# Fitting a helical minibinder to orotate phosphoribosyltransferase

The surface this binder covers is a broad, mostly oily stretch of strands and helices, bordered by loops and charged side chains. It belongs to orotate phosphoribosyltransferase from Schleiferiaceae, and the sequence here may be a single domain of that protein.

Target: MNLQSKLITVNKPVSEVYNQLTSSLEKYKEIMPTEVTVFKAEGDTFTFGLKGFPEVQLRVKEKVENQKITFESATPILKFTLTCALSEQSPQTSGIQFFFDGEVNMMMRMMLEKPLQNFIDKLAEKAGAL

The binder has 91 residues and three helices. Helix 1 lies across the hydrophobic middle of the site, while helices 2 and 3 cover its flanks.

Starting design: NEESKESAKESDRRDDIRDLLRLLAMFAILAIIILVFRHAQMPPEGNGRKKRRLKKFVRSLKEEDDDDEDSEFFDEMEEFVEEVFEAMENN

This is the structural model for those sequences.
């Protein structure tokens, strides 16, 4: 299953966008809802957990300066990548677009396509607001 | 003046990062749902509790959000959680 977000244009140089997206998020763990029992960022790995559910790990698969950051699942039975693609539209404007690529069967594709599409579009919108 | 500008920029940046963290948390919920379907290993006796926990988490994210468009997104996610657990019960 391959999905892509809307292309979001921001009035920032691509290097600034890249640096913001590669910042550590660990300092913000204090603002997570109490349902979150695990929230940590260690090196290139981010771990998230809700009580009663398996932990989900994402890891940085690839960084290409000012061009893209690819995250992959570090959870063995969950095979997907999420790529944040950056483009320089001018020295002071950038494009942001997210790409999801994952292995799902037809039944799960039919159930997940719309919610996941809405999610990556919202993710692009919020990343562009940084 | 300079100190005031710096403080305002930091506050705006924190709000944006908090919103991004909430969306990352929703992505983790979707990943958990994919795990459940792929393995079909969630015990039936625990599904009611797990459904309630996920719905409560989605609602907590919605309640902290100030944007009406985000409110619709969280409502759709809550309905999706319900649909997933119903599909698991029927199969």
């Amino acid at each position: 299953m391959n999905l892509q977000s809307k292309l979001i244009t921001v009035n920032k140089p691509v290097s600034e966008v890249y640096n913001q997206l590669t910042s550590s998020l660990e300092k913000y763990k204090e603002i997570m809802p109490t349902e979150v029992t695990v929230f940590k960022a260690e090196g290139d790995t981010f771990t998230f957990g809700l009580k009663g559910f398996p932990e989900v790990q994402l890891r940085v698969k690839e960084k290409v300066e000012n061009q893209k950051i690819t995250f992959e699942s570090a959870t063995p039975i969950l095979k997907f990548t999420l790529t944040c693609a950056l483009s320089e539209q001018s020295p002071q404007t950038s494009g942001i677009q997210f790409f999801f690529d994952g292995e799902v069967n037809m039944m799960m594709r039919m159930m997940l396509e719309k919610p996941l599409q809405n999610f990556i579009d919202k993710l692009a919108e919020k990343a562009g607001a940084l | 003046n300079e100190e005031s500008k710096e403080s305002a920029k930091e506050s705006d940046r924190r709000d944006d990062i908090r919103d991004l963290l909430r969306l990352l948390a929703m992505f983790a919920i979707l990943a958990i749902i994919i795990l459940v379907f792929r393995h079909a290993q969630m015990p039936p006796e625990g599904n009611g509790r797990k459904k309630r926990r996920l719905k409560k988490f989605v609602r907590s994210l919605k309640e902290e959000d100030d944007d009406d468009e985000d409110s619709e997104f969280f409502d759709e996610m809550e309905e999706f959680v319900e649909e997933v657990f119903e599909a698991m019960e029927n199969n």

All structures and outcomes below are computational predictions, and none comes from a binding experiment. Each variant is built on, and compared with, the current lead, meaning the best design so far. Mutations always refer to binder residues.

## 1. D19I

With D19I in helix 1, predicted affinity is higher. The aspartate forms a salt bridge with target K126, whereas isoleucine meets target L21 and A127. The binder's pose shifts too: its L20 reaches target Y28, and its F27 and L30 leave target F119. Trading a charge for a hydrophobic side chain probably lets the helix settle more favorably. This variant becomes the current lead.

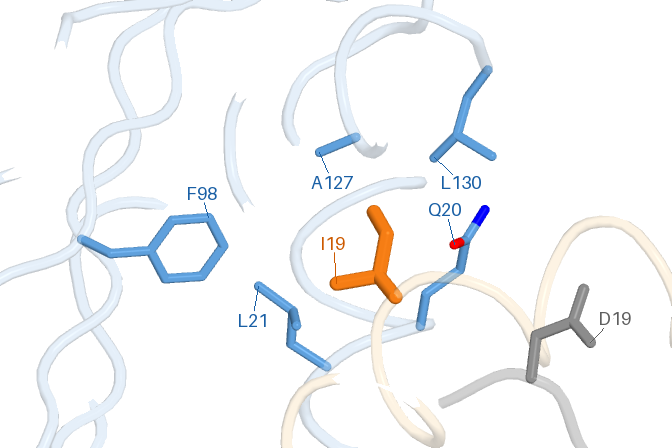
D19I near target Q20, L21, F98, A127 and L130, with the old binder overlaid on the new pose, the old side chain gray, the new one orange and target residues blue. These views use one predicted model apiece and draw its polar contacts as dashes; the description keeps to bonds found in a majority of the models.

## 2. K56P/F57V/E76D

The modelled interface deteriorates sharply with K56P/F57V/E76D. In the current lead, K56 pairs with target E35, F57 rests against target P33, V36, F48 and L50, and E76 touches target F119 and K122. The variant cannot be placed reliably, so its contacts are unknown. Proline may disrupt helix 2, and valine may be too small to replace the ring.

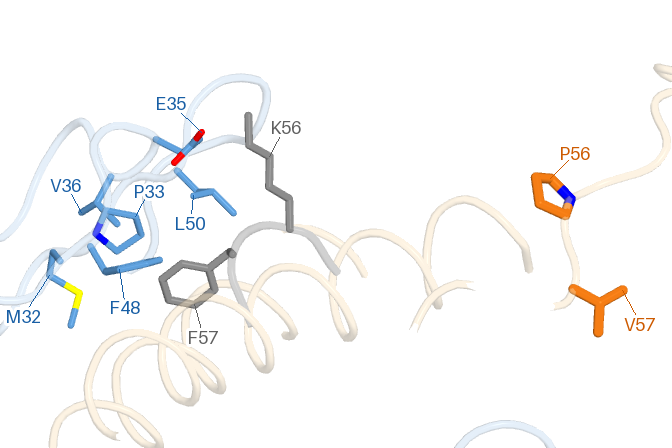
F57V and K56P, overlaid on the earlier design's pose, with target M32, P33, E35, V36, F48 and L50.

## 3. I17K/E72D/N91Q

I17K/E72D/N91Q improves the modelled interface. Binder K17 keeps the backbone hydrogen bond to target Y28, though it sits near the like charge of target K27. In helix 3, D72 forms salt bridges with target K122 and K126, where glutamate reaches only K126, but it also approaches target E125. The terminal Q91 turns a glancing contact with target M111 into packing against both M107 and M111. Any of these changes could supply the gain, and all three carry forward.

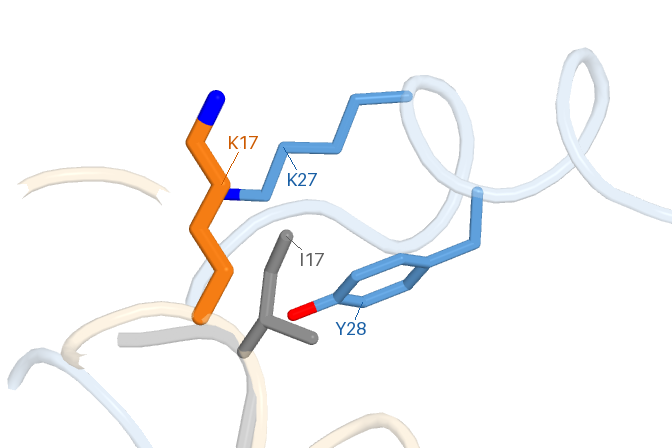
I17K beside target K27 and Y28.

## 4. E89I

E89I leaves predicted affinity essentially unchanged. Neither side chain makes a lasting target contact from this spot in helix 3, so the added hydrophobic surface apparently has nothing to cover. The mutation is not kept.

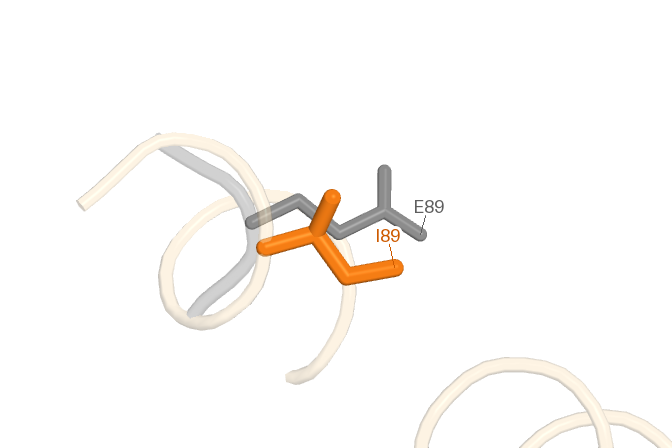
E89I, with no target residue close enough to draw.

## 5. K17Q/L23W/I32Q

Predicted affinity is lower for K17Q/L23W/I32Q. Binder Q17 retains the backbone bond to target Y28. Tryptophan keeps leucine's contacts with target F71, L82 and F98 and adds T83, C84 and L123. Binder Q32 holds on to target F53 but loses F48 and L50. A polar amide may suit that oily patch poorly, or the tryptophan may crowd its neighbors. The current lead stands.

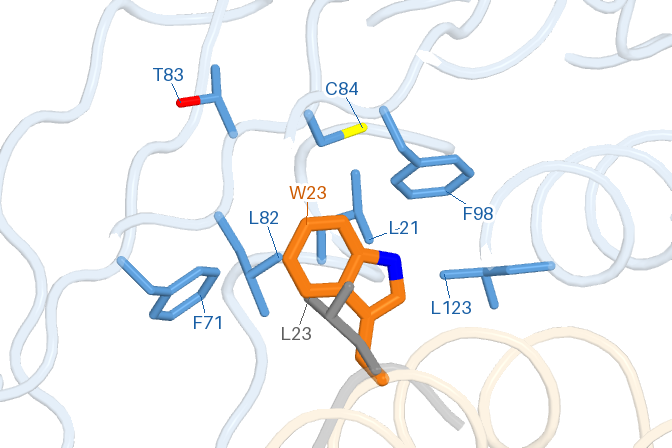
L23W among target L21, F71, L82, T83, C84, F98 and L123.

## 6. I34L/F37L

With I34L/F37L, near the end of helix 1, the modelled interface improves. Binder L34 stays against target L78 and F80 but lets go of M108. Binder L37 meets target M108 and L112, where phenylalanine meets M108 and M111. In the following loop, Q41 and M42 gain contacts with target P54 and F53. The leucines may seat this end of the helix better, and both join the current lead.

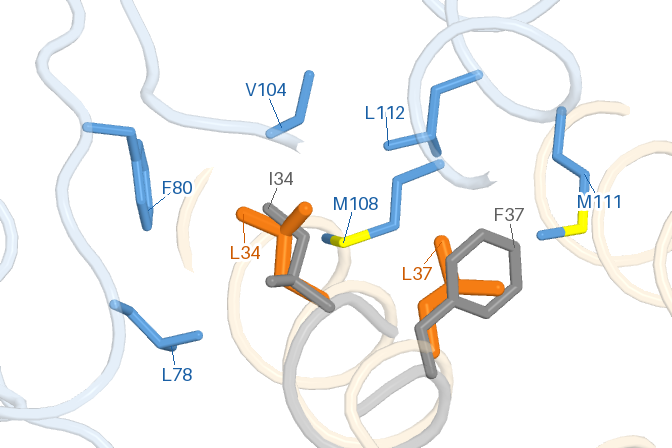
I34L and F37L with target L78, F80, V104, M108, M111 and L112.

## 7. F27I/L61A

F27I/L61A gives much lower predicted affinity. Isoleucine preserves the ring's contacts with target L58, F71, F80 and L82, though not E72 and S73. In helix 2, L61 leans on target M32, while alanine only grazes P33. Isoleucine's shape or the lost leucine packing could be responsible, and neither mutation is kept.

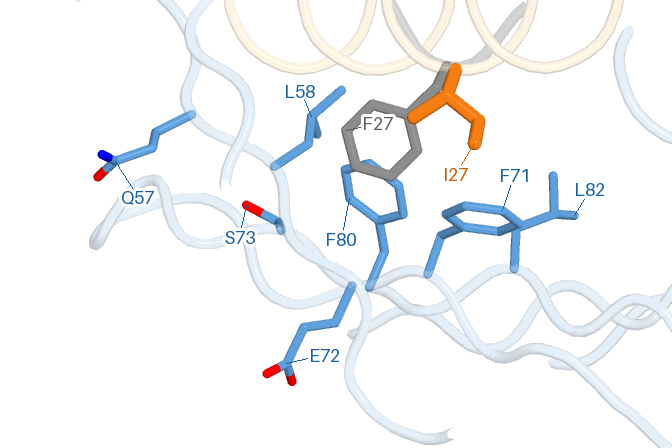
F27I with target L58, F71, E72, S73, F80 and L82.

## 8. M26S

After M26S, predicted affinity is about the same. Methionine touches target F119, I120 and L123, and serine reaches only F119. New hydrogen bonds elsewhere, from binder D16 to target Y28 and binder R38 to target I77, may compensate. The current lead keeps methionine.

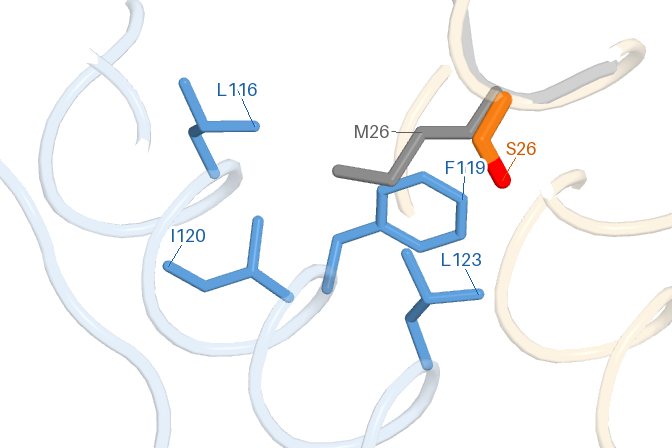
M26S near target L116, F119, I120 and L123.

## 9. K50H/M88A

The modelled interface holds steady with K50H/M88A. Histidine lies against target F53 just as lysine does, while alanine gives up most of methionine's contact with target M111. That contact near the end of helix 3 seems dispensable, but neither mutation is adopted.

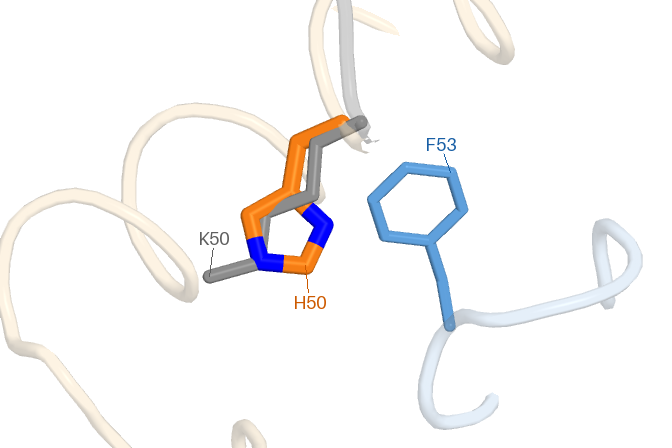
K50H beside target F53.

## 10. S11K/F27I/R53G

S11K/F27I/R53G makes the modelled interface deteriorate. Binder position 11 has no stable target contact either way. Binder I27 again loses target E72 and S73, and glycine removes the arginine's contacts with target G52 and F53. Two setbacks now share F27I, suggesting that branching close to the backbone fits poorly here, although glycine could also loosen helix 2. The current lead stays.

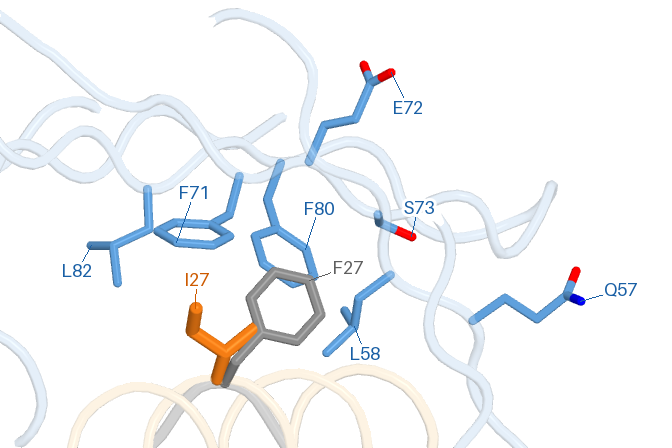
F27I against target L58, F71, E72, S73, F80 and L82.

## 11. R53Y/F57W

Predicted affinity is far lower with R53Y/F57W. Tyrosine keeps target F53 but loses G52. Tryptophan, despite its size, retains only target L50 and loses P33, V36 and F48. Helix 1 contacts also disappear, including the bond from binder K17 to target Y28. The bulkier pair may push the binder out of place, and it is dropped.

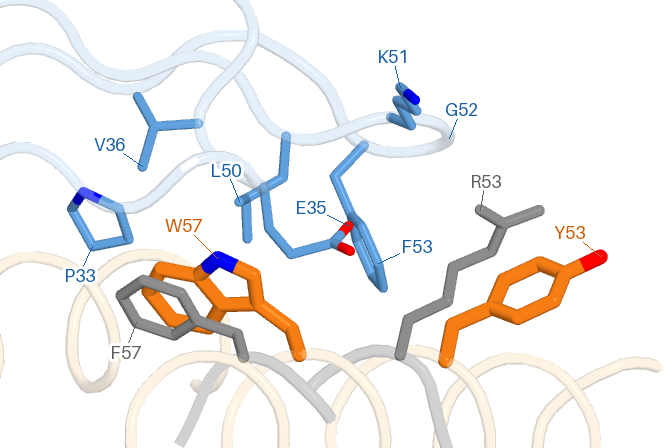
F57W and R53Y with target P33, V36, L50, G52 and F53.

## 12. L20V/D66E/E83D

L20V/D66E/E83D makes little difference to predicted affinity. Valine keeps target L25 and Y28 and exchanges S23 for L21. Binder loop position 66 still lacks a steady partner, and binder D83 touches target P115 as glutamate does. Each swap preserves side-chain character, which probably explains the tolerance. None carries forward.

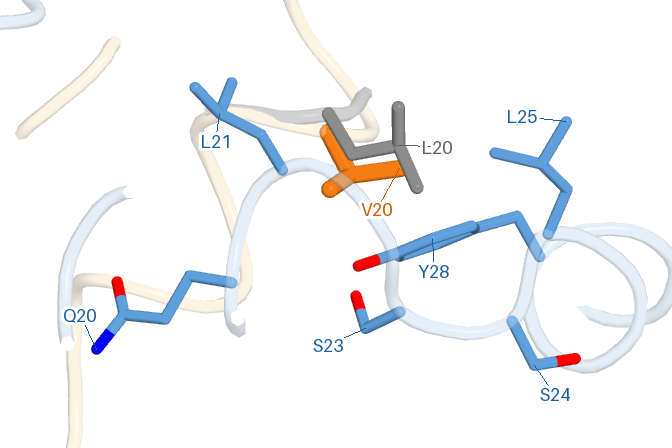
L20V near target L21, S23, L25 and Y28.

## 13. K50L/E64D

The modelled interface deteriorates with K50L/E64D, both in helix 2. Leucine touches target F53 as lysine does, and aspartate makes fuller contact with target I31 than glutamate, so the local contacts do not explain the result. The cost may be indirect, since binder I32 and V36 both lose target F53. The current lead is retained.

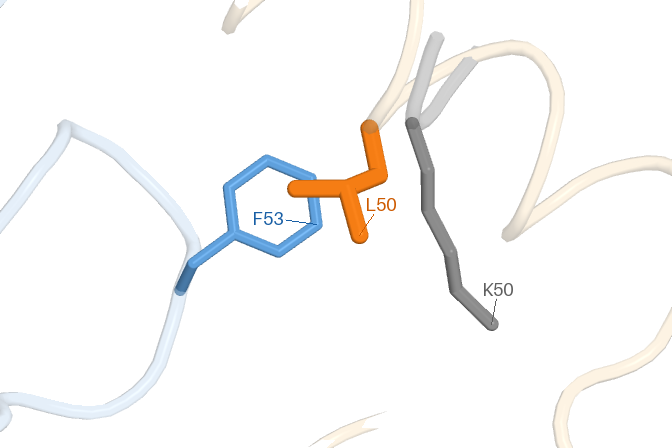
K50L beside target F53.

## 14. M77F

M77F alone leaves predicted affinity much lower. Both side chains contact target F119 from helix 3, but helix 1 rearranges: binder L23 trades target F71 for L123, and binder L34 trades target L78 for M108. The rigid ring may disturb packing that a flexible methionine accommodates. Methionine stays.

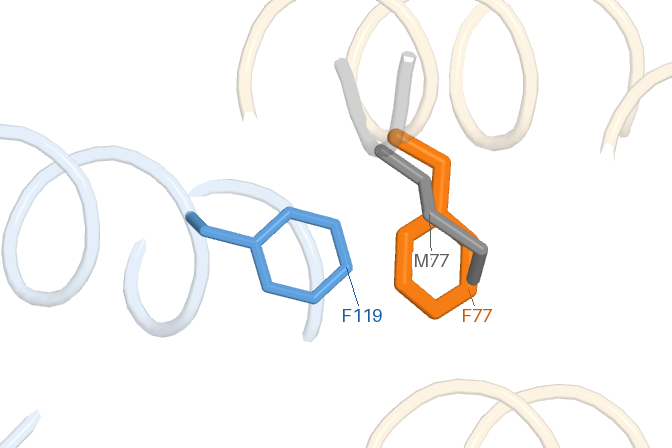
M77F beside target F119.

## 15. K17H/D72E

For K17H/D72E, predicted affinity is roughly level. Histidine loses the backbone bond to target Y28 and only brushes that residue. Glutamate keeps the salt bridge to target K126 and loses the one to K122, but it also escapes the like charge of E125, which may offset the loss. The current lead is unchanged.

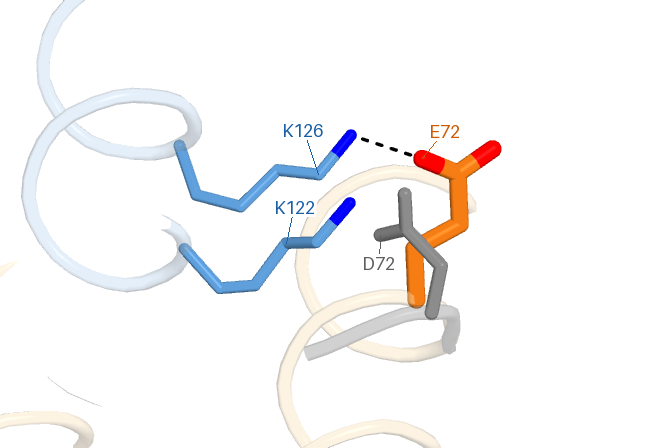
D72E with target K122 and K126.

## 16. D16A/F27L

D16A/F27L leaves the modelled interface about as favorable as before. Alanine touches target Q20 as aspartate does. Leucine keeps target L58, F71 and L82 while losing E72, S73 and F80. Lost contact with target E72 and S73 is therefore unlikely to explain the F27I setbacks alone. Leucine branches farther from the backbone than isoleucine and may suit the helix better, though the accompanying mutations differ. This pair is not kept.

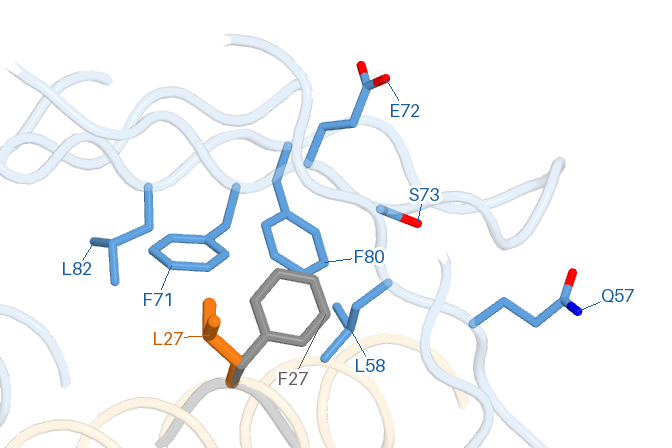
F27L with target L58, F71, E72, S73, F80 and L82.

## 17. K17A/K56D

Predicted affinity hardly moves with K17A/K56D. Alanine loses the backbone bond and most of the contact with target Y28, and aspartate gives up the salt bridge to target E35. These polar links at the rim seem to contribute little, perhaps because water competes for them. Neither mutation is adopted.

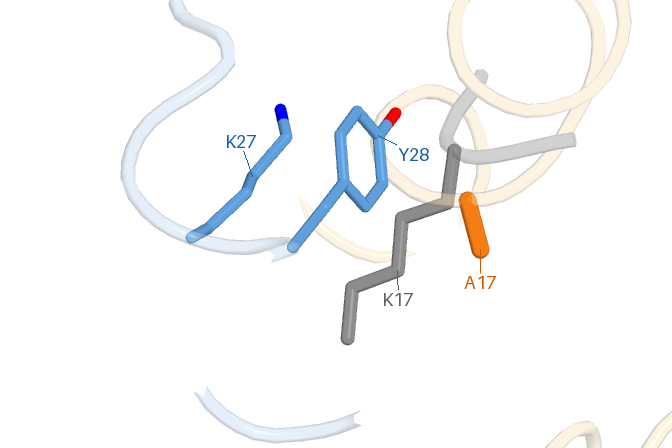
K17A near target K27 and Y28.

## The final design

The best design is variant 6, which carries I17K/D19I/I34L/F37L/E72D/N91Q relative to the start. Its predicted affinity is far higher than the starting design's, and its interface is modelled with moderate confidence.

Final sequence: NEESKESAKESDRRDDKRILLRLLAMFAILAIILLVLRHAQMPPEGNGRKKRRLKKFVRSLKEEDDDDEDSDFFDEMEEFVEEVFEAMENQ

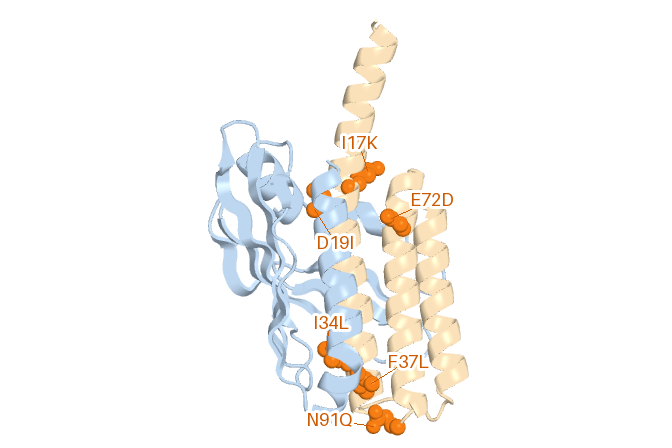
The final complex, with the target pale blue, the binder pale orange and side chains that differ from the start as orange spheres.

## What this target wants from a binder

The predictions favor a continuous hydrophobic face on helix 1. The clearest evidence is isoleucine in place of aspartate at binder position 19, near target L21, the only gain traced to a single mutation. Farther along, the favored binder has leucine at 23, phenylalanine or possibly leucine at 27, isoleucine at 32, and leucines at 34 and 37. Together these cover the target's strands and the patch around its L78, M108 and L112.

On the flanks, fit appears to matter more than bulk. The models favor binder F57 against target P33, V36, F48 and L50, binder L61 against target M32, and a flexible M77 against target F119. Either acidic residue at binder position 72 can pair with target K126, and binder positions 17, 26, 88 and 89 look tolerant.

The clearest change to avoid is M77F. The predictions also disfavor combinations that put valine or tryptophan at binder position 57, isoleucine at 27, glutamine at 32, leucine at 50, or proline or glycine in helix 2, although none of these mutations is tested alone.